Client: My target is an antibiotic biosynthesis monooxygenase from Actinomycetota. The site mixes greasy leucine, methionine and phenylalanine side chains with charged glutamates and arginines. How does a nanobody cover the first kind while satisfying the second?

Target: MFVNLVRFPALVEGREAAFVEWFERSNKVYRDFPGFVLRRLLRSADGSYAAVVEHASELTFMAMHTSPERQQMWDEVEPLLQGRPEPAFFEVVDEVLPESCSLEDRS

Starting nanobody: QVQLVESGGGLVQAGGSLRLSCAASGSLFGANFLGWYRQAPGKQRELVAVINQSGRTSYADSVEGRSTISSDNAKNTVYLQLSSLKPEDTAVYYCNAVNFNSSSSGGYDNYWGQGTQVTVSS

In silico complex, binder last:
Amino acid sequence: MFVNLVRFPALVEGREAAFVEWFERSNKVYRDFPGFVLRRLLRSADGSYAAVVEHASELTFMAMHTSPERQQMWDEVEPLLQGRPEPAFFEVVDEVLPESCSLEDRS
Amino acid sequence: QVQLVESGGGLVQAGGSLRLSCAASGSLFGANFLGWYRQAPGKQRELVAVINQSGRTSYADSVEGRSTISSDNAKNTVYLQLSSLKPEDTAVYYCNAVNFNSSSSGGYDNYWGQGTQVTVSS
């Protein structure tokens, strides 16, 4: 499992609603890529934004990142940002899920 | 300006091996991700293998256990070793480099080579 923790730069003044709306629309695009696991928008107490993006592997993440669909989503969000997103890449080394997610009979 | 040049393709018998090379000109070799893609006739391009700056690798299921990606920073070169080749491995193989520390369009630099043909005969 591969994780990208993205810190967004400051938003253009007055464009927060457009940015959040963009993120919601982009999720519909990114969820259809092979290896997609999850994508979350986070907001800190100081109002800055970050995202968590998880893929099955670095391979599936890179296939998404080199796609025309990714380029289109970037072209839409770039005018809303006052800089570049800052990625940080991680491998998942441990995880626990609620027991309700494992109700499937595994015998 | 950065260029990627693939080499090492050719005709090989099924079960054989090839090593593909990708030489980079310029400063791009320190890219966050280096990878190999392939495109078979009538099919979409698929990502085959990726190596990051720390040397960590990832492979498509179709080549896992039969391929090795590696890099040589001193020679500014990335390699793809293919073994136990099958006719379905026949494709044009493309080298790719991605650098997230760029201000280019899309928030990253994305560079492609011109490709090298691999043909696996039965």

Consultant: We can take that swap by swap, numbering each chain sequentially rather than by an antibody scheme. Every complex here is modeled, so the binding outcomes are predictions, not measurements.

Client: What does N32H do in CDR1?

Consultant: The swap is predicted to be neutral, so it is not kept. Histidine reaches target Phe89, which asparagine does not steadily touch, but binder Phe100 loses a backbone hydrogen bond to target Arg84. The two may cancel.

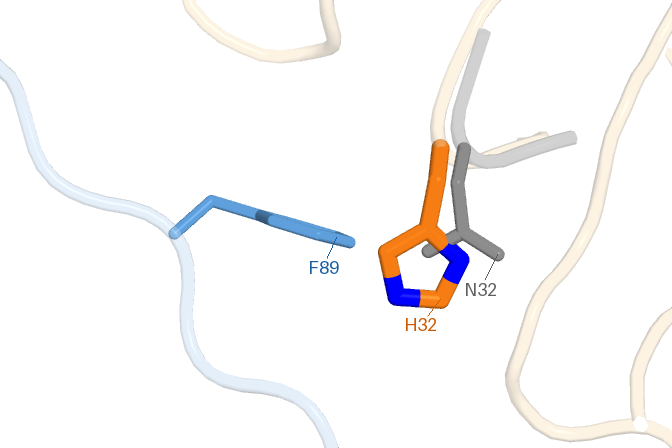
N32H beside target Phe89, with the old side chain gray, the new one orange and target residues blue. Only one of the repeated predictions is pictured each time, with dashes for its possible hydrogen bonds; the text goes by what most predictions agree on, which may be fewer bonds.

Client: And Y108G with N110H, in CDR3?

Consultant: Predicted affinity rises, making this the best design so far. Glycine gives up the tyrosine's contacts with target His65 and Arg70, while histidine packs against target Thr66, which asparagine only grazed. Binder Ser58 gains a hydrogen bond, and binder Tyr37 and Ser102 each lose one. Neither swap can take the credit alone.

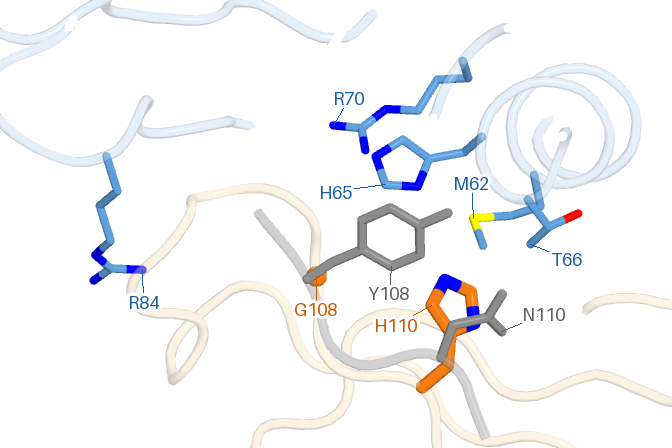
Y108G and N110H with target Met62, His65, Thr66, Arg70 and Arg84.

Client: What about N52D with S104L?

Consultant: This mutant ranks lower, and its placement is uncertain. Asn52 in CDR2 hydrogen-bonds to target Glu58, so aspartate would plausibly meet like-charge repulsion. The leucine, replacing a CDR3 serine that skims target Arg84, could also contribute.

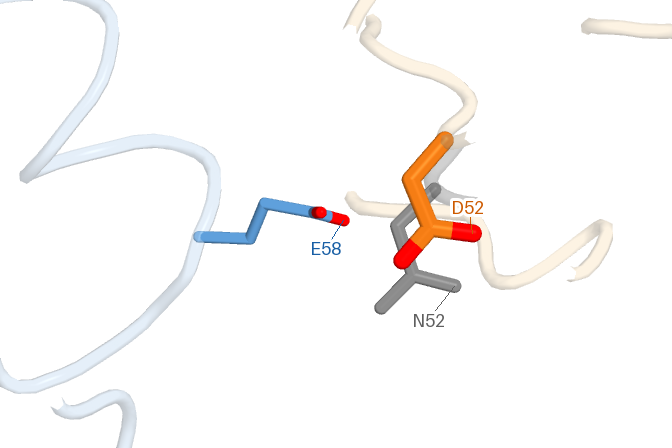
N52D near target Glu58.

Client: S58T together with N101S?

Consultant: It is predicted to bind worse, with no reliable geometry to inspect. Ser58 in CDR2 hydrogen-bonds to the backbone of target Leu59, and Asn101 in CDR3 uses its own backbone to bond to target Arg84. Threonine's extra methyl may crowd the first contact, but the effects are inseparable.

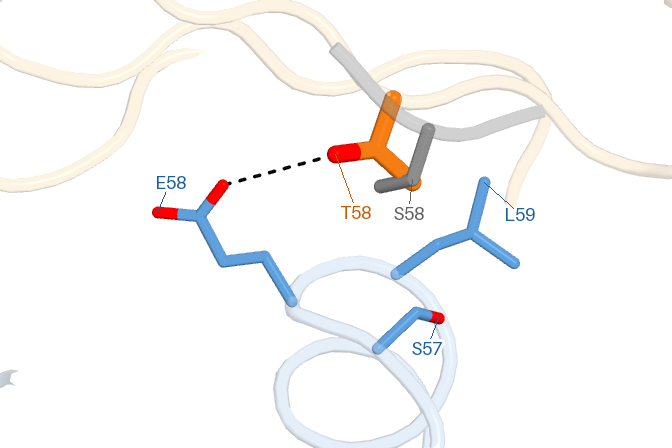
S58T with target Ser57, Glu58 and Leu59.

Client: How do R56N and F100Y fare?

Consultant: Predicted affinity falls sharply, and the complex is poorly defined. Arg56 in CDR2 forms salt bridges with target Glu58 and Glu91, which neutral asparagine cannot replace. Phe100 in CDR3 rests against target His65, Pro87 and Phe89, where an added hydroxyl may be hard to accommodate. Either could be responsible.

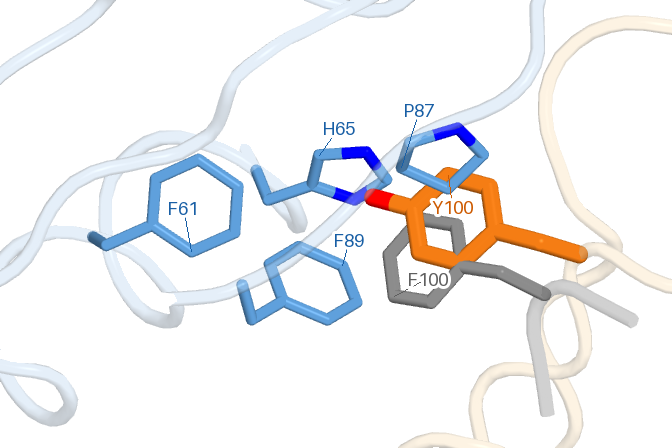
F100Y with target Phe61, His65, Pro87 and Phe89.

Client: Suppose we combine N32I and S102N.

Consultant: The pair is predicted to be deleterious. In the best design so far, Asn32 already lies against target Phe89, as isoleucine does here. Binder position 102 stays marginal to target Arg84. Binder Ser58 loses its hydrogen bond, but other contacts form, so the cause is unclear.

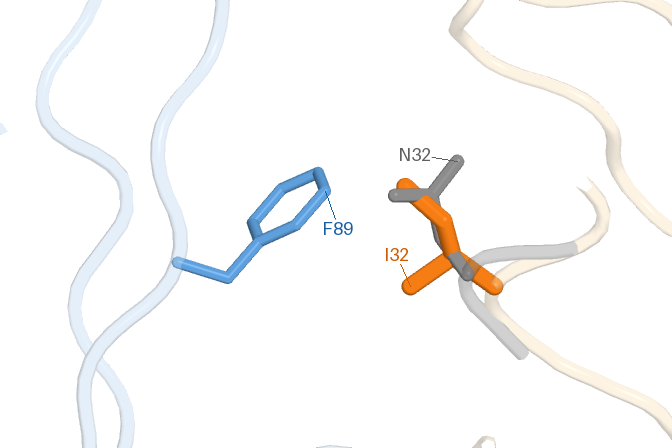
N32I beside target Phe89.

Client: And S58Y alone?

Consultant: It ranks far lower, with no dependable binding arrangement. Serine's small hydroxyl reaches the backbone of target Leu59. A tyrosine ring probably cannot fit there or preserve that hydrogen bond.

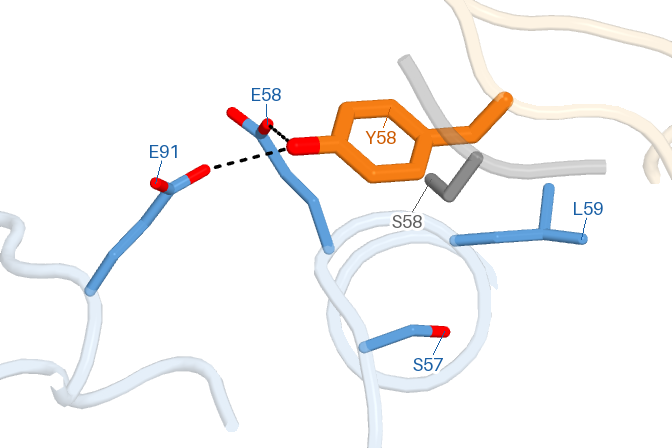
S58Y with target Ser57, Glu58, Leu59 and Glu91.

Client: What happens with F33G and Y59F?

Consultant: This mutant is predicted to bind much worse, and its position on the target is unresolved. Phe33 in CDR1 covers target Phe2, Glu58, Met62 and Phe89, whereas Tyr59 in CDR2 only brushes target Leu59. Removing the Phe33 ring is the likelier cause, though it is not isolated.

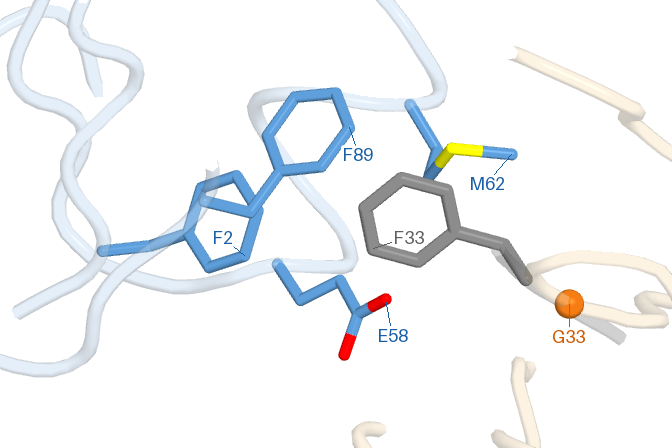
F33G with target Phe2, Glu58, Met62 and Phe89.

Client: How about V98L in CDR3?

Consultant: Predicted affinity rises substantially, and this becomes the best design so far. Valine contacts target Met62, while the longer leucine also reaches target His65. Binder Phe33 now touches target Phe61, and framework Tyr37 packs against and hydrogen-bonds to target Thr66. One extra carbon seems to fill a gap and settle the neighboring residues.

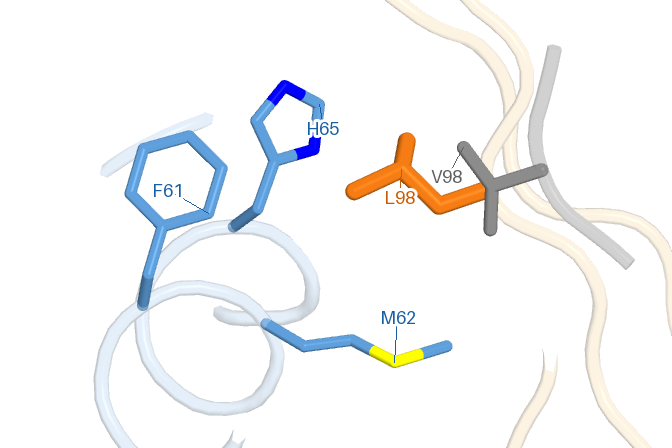
V98L with target Phe61, Met62 and His65.

Client: What does S102E do on that background?

Consultant: The ranking is essentially unchanged, so serine stays. Opposite charges might suggest a salt bridge to target Arg84, but this CDR3 glutamate, like the serine, hardly meets it.

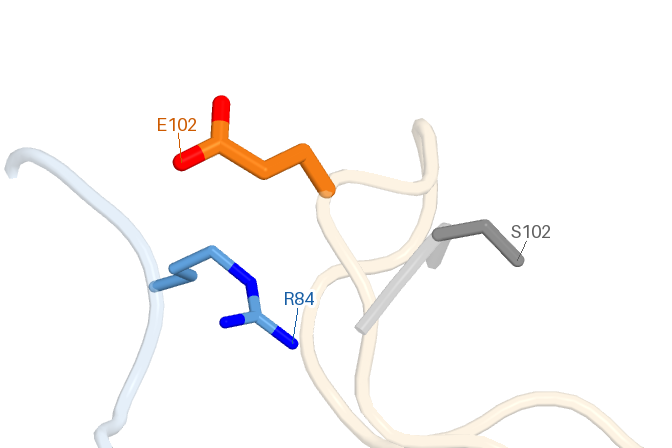
S102E near target Arg84.

Client: And N101G, next door?

Consultant: That swap is predicted to be deleterious. Glycine makes a backbone hydrogen bond to target Arg84, which Asn101 by now only skims. However, binder Ser103 loses its own bond to that arginine, and binder Ser105 leaves target Trp74. Added flexibility may rearrange the loop unfavorably.

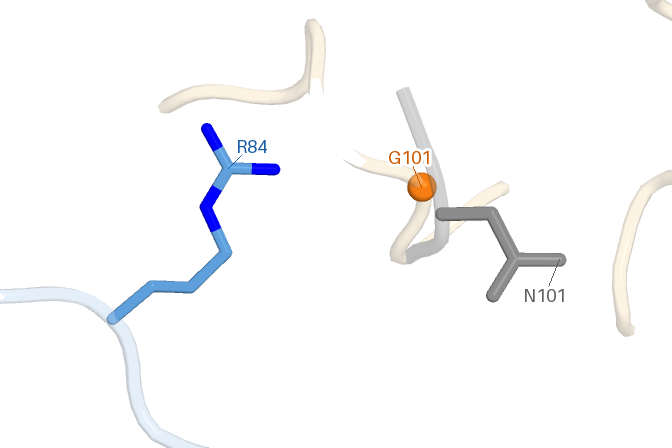
N101G near target Arg84.

Client: G35P with S105G?

Consultant: The mutant ranks much lower and has no trustworthy placement. Gly35, at the end of CDR1, lies just within reach of target Met62, and proline could distort its strand. Glycine at binder position 105 also removes the side chain that meets target Trp74. Both may matter.

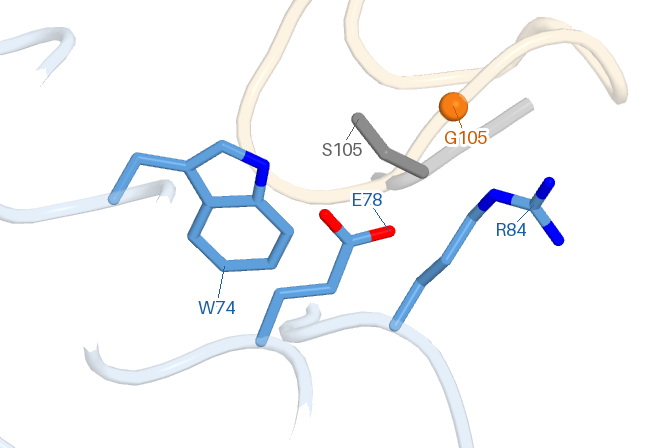
S105G with target Trp74, Glu78 and Arg84.

Client: What of S58G and G107V?

Consultant: Predicted affinity falls steeply. Binder position 58 loses its hydrogen bond to target Leu59. In CDR3, Gly107's backbone bonds to target His65 and Arg70 give way to valine packing on target Trp74 and Pro85. Binder Tyr37 also loses its bond to target Thr66. The new packing apparently fails to compensate.

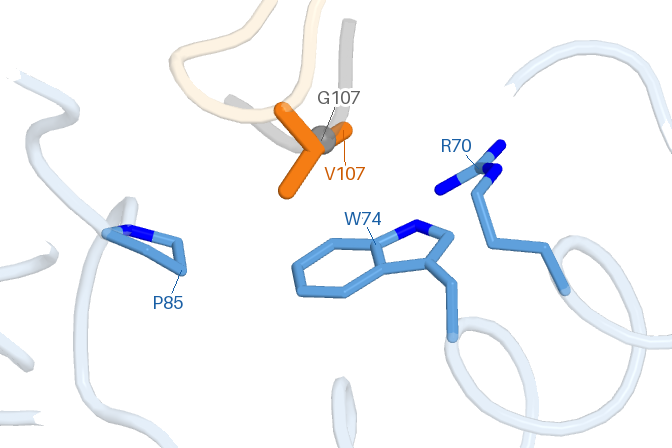
G107V with target Arg70, Trp74 and Pro85.

Client: What if we revisit N32H on the best design so far?

Consultant: This time it is predicted to bind worse. Asparagine and histidine both contact target Phe89, so the ring brings no new partner. The contacts do not explain the drop, but a swap's effect can evidently depend on its background.

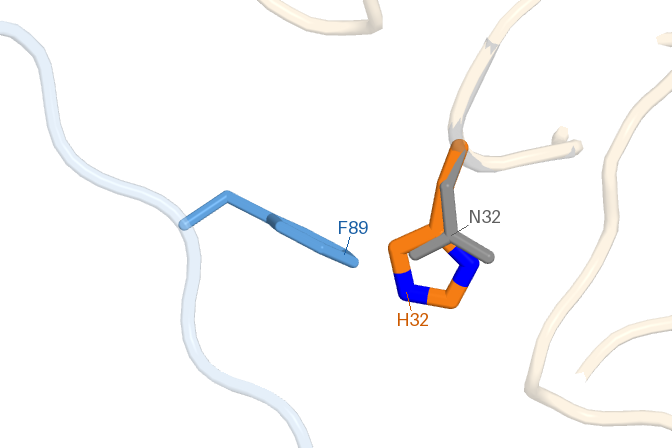
N32H beside target Phe89.

Client: And H110D?

Consultant: It is predicted to be strongly deleterious. Binder His110 now hydrogen-bonds to target His65, including its backbone, and packs against that residue and target Thr66. Aspartate retains only the Thr66 contact, while binder Tyr37, Ser105 and Trp112 also lose packing. The histidine ring appears to provide both shape and bonding that a short acid cannot.

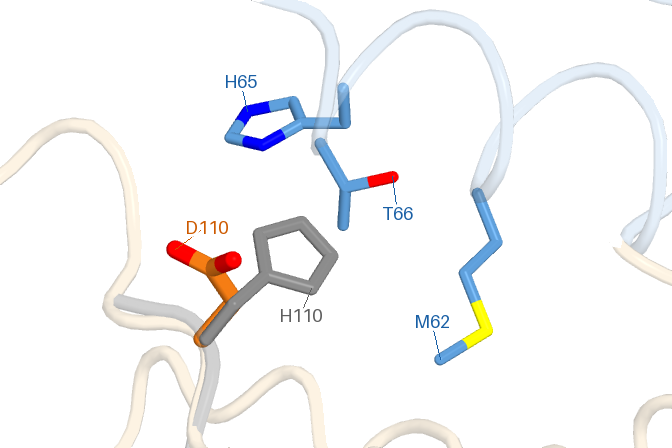
H110D with target Met62, His65 and Thr66.

Client: How does G35T with S103K do?

Consultant: It ranks far lower. Threonine adds no real contact with target Met62, and binder Val50 and Asn96 lose theirs. The backbone bond to target Arg84 shifts from binder position 103 to Ser102, and binder Ser58 loses its hydrogen bond. Crowding by threonine or repulsion between lysine and arginine could be involved.

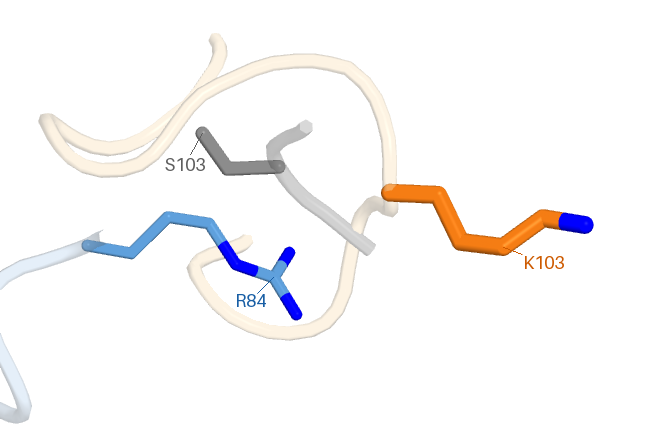
S103K near target Arg84, with the old binder laid onto the new pose.

Client: And L34I with S102E?

Consultant: The pair is predicted to be beneficial, and both swaps are kept. In CDR1, isoleucine grazes target Met62 just as leucine does, while the glutamate has no stable target partner. Since S102E alone is neutral on this background, the gain probably comes from L34I or the combination. The contacts do not reveal how.

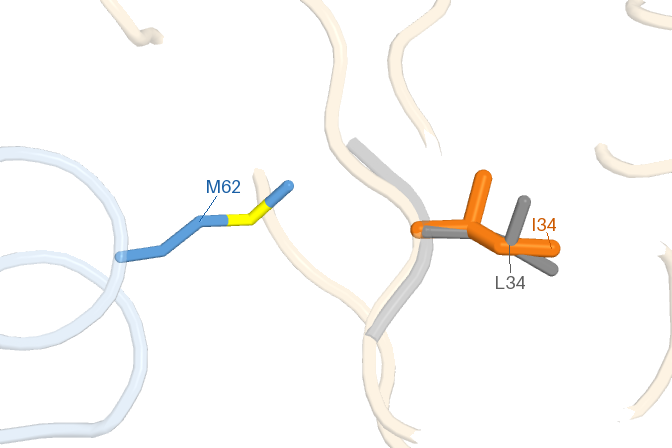
L34I near target Met62.

Client: Which design comes out best overall?

Consultant: That last mutant, carrying L34I, V98L, S102E, Y108G and N110H. It is predicted to bind far better than the starting nanobody, with a confidently modeled interface.

Final nanobody: QVQLVESGGGLVQAGGSLRLSCAASGSLFGANFIGWYRQAPGKQRELVAVINQSGRTSYADSVEGRSTISSDNAKNTVYLQLSSLKPEDTAVYYCNALNFNESSSGGGDHYWGQGTQVTVSS

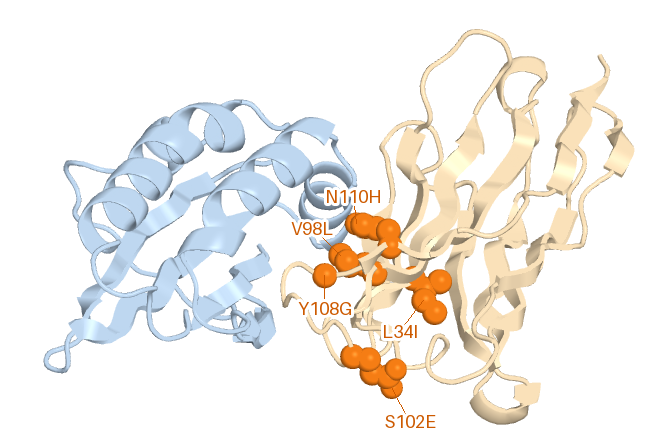
The final complex, with the target pale blue, the binder pale orange and side chains that differ from the start as orange spheres.

Client: So what does this target want from a binder?

Consultant: The predictions favor close hydrophobic coverage of target Leu59, Phe61, Met62 and Phe89, supplied by binder Phe33, Leu47, Val50, Leu98 and Phe100. Around target His65 and Thr66, they favor leucine over valine at binder position 98 and histidine over aspartate at 110, the clearest single-swap evidence.

The favored design meets target Glu58 and Glu91 with a positive Arg56, supported by a hydrogen bond from Asn52 to Glu58. It keeps a small hydroxyl at binder position 58 and uses CDR3 backbone, at Ser103 and Gly107, to engage the target's arginines.

The predictions argue against bulk at binder position 58, aspartate at 110, glycine at 101 and histidine at 32. More tentatively, because the evidence comes from paired swaps, they also discourage an acid at 52, replacing Phe33, Arg56 or Phe100, and enlarging Gly35 or Gly107.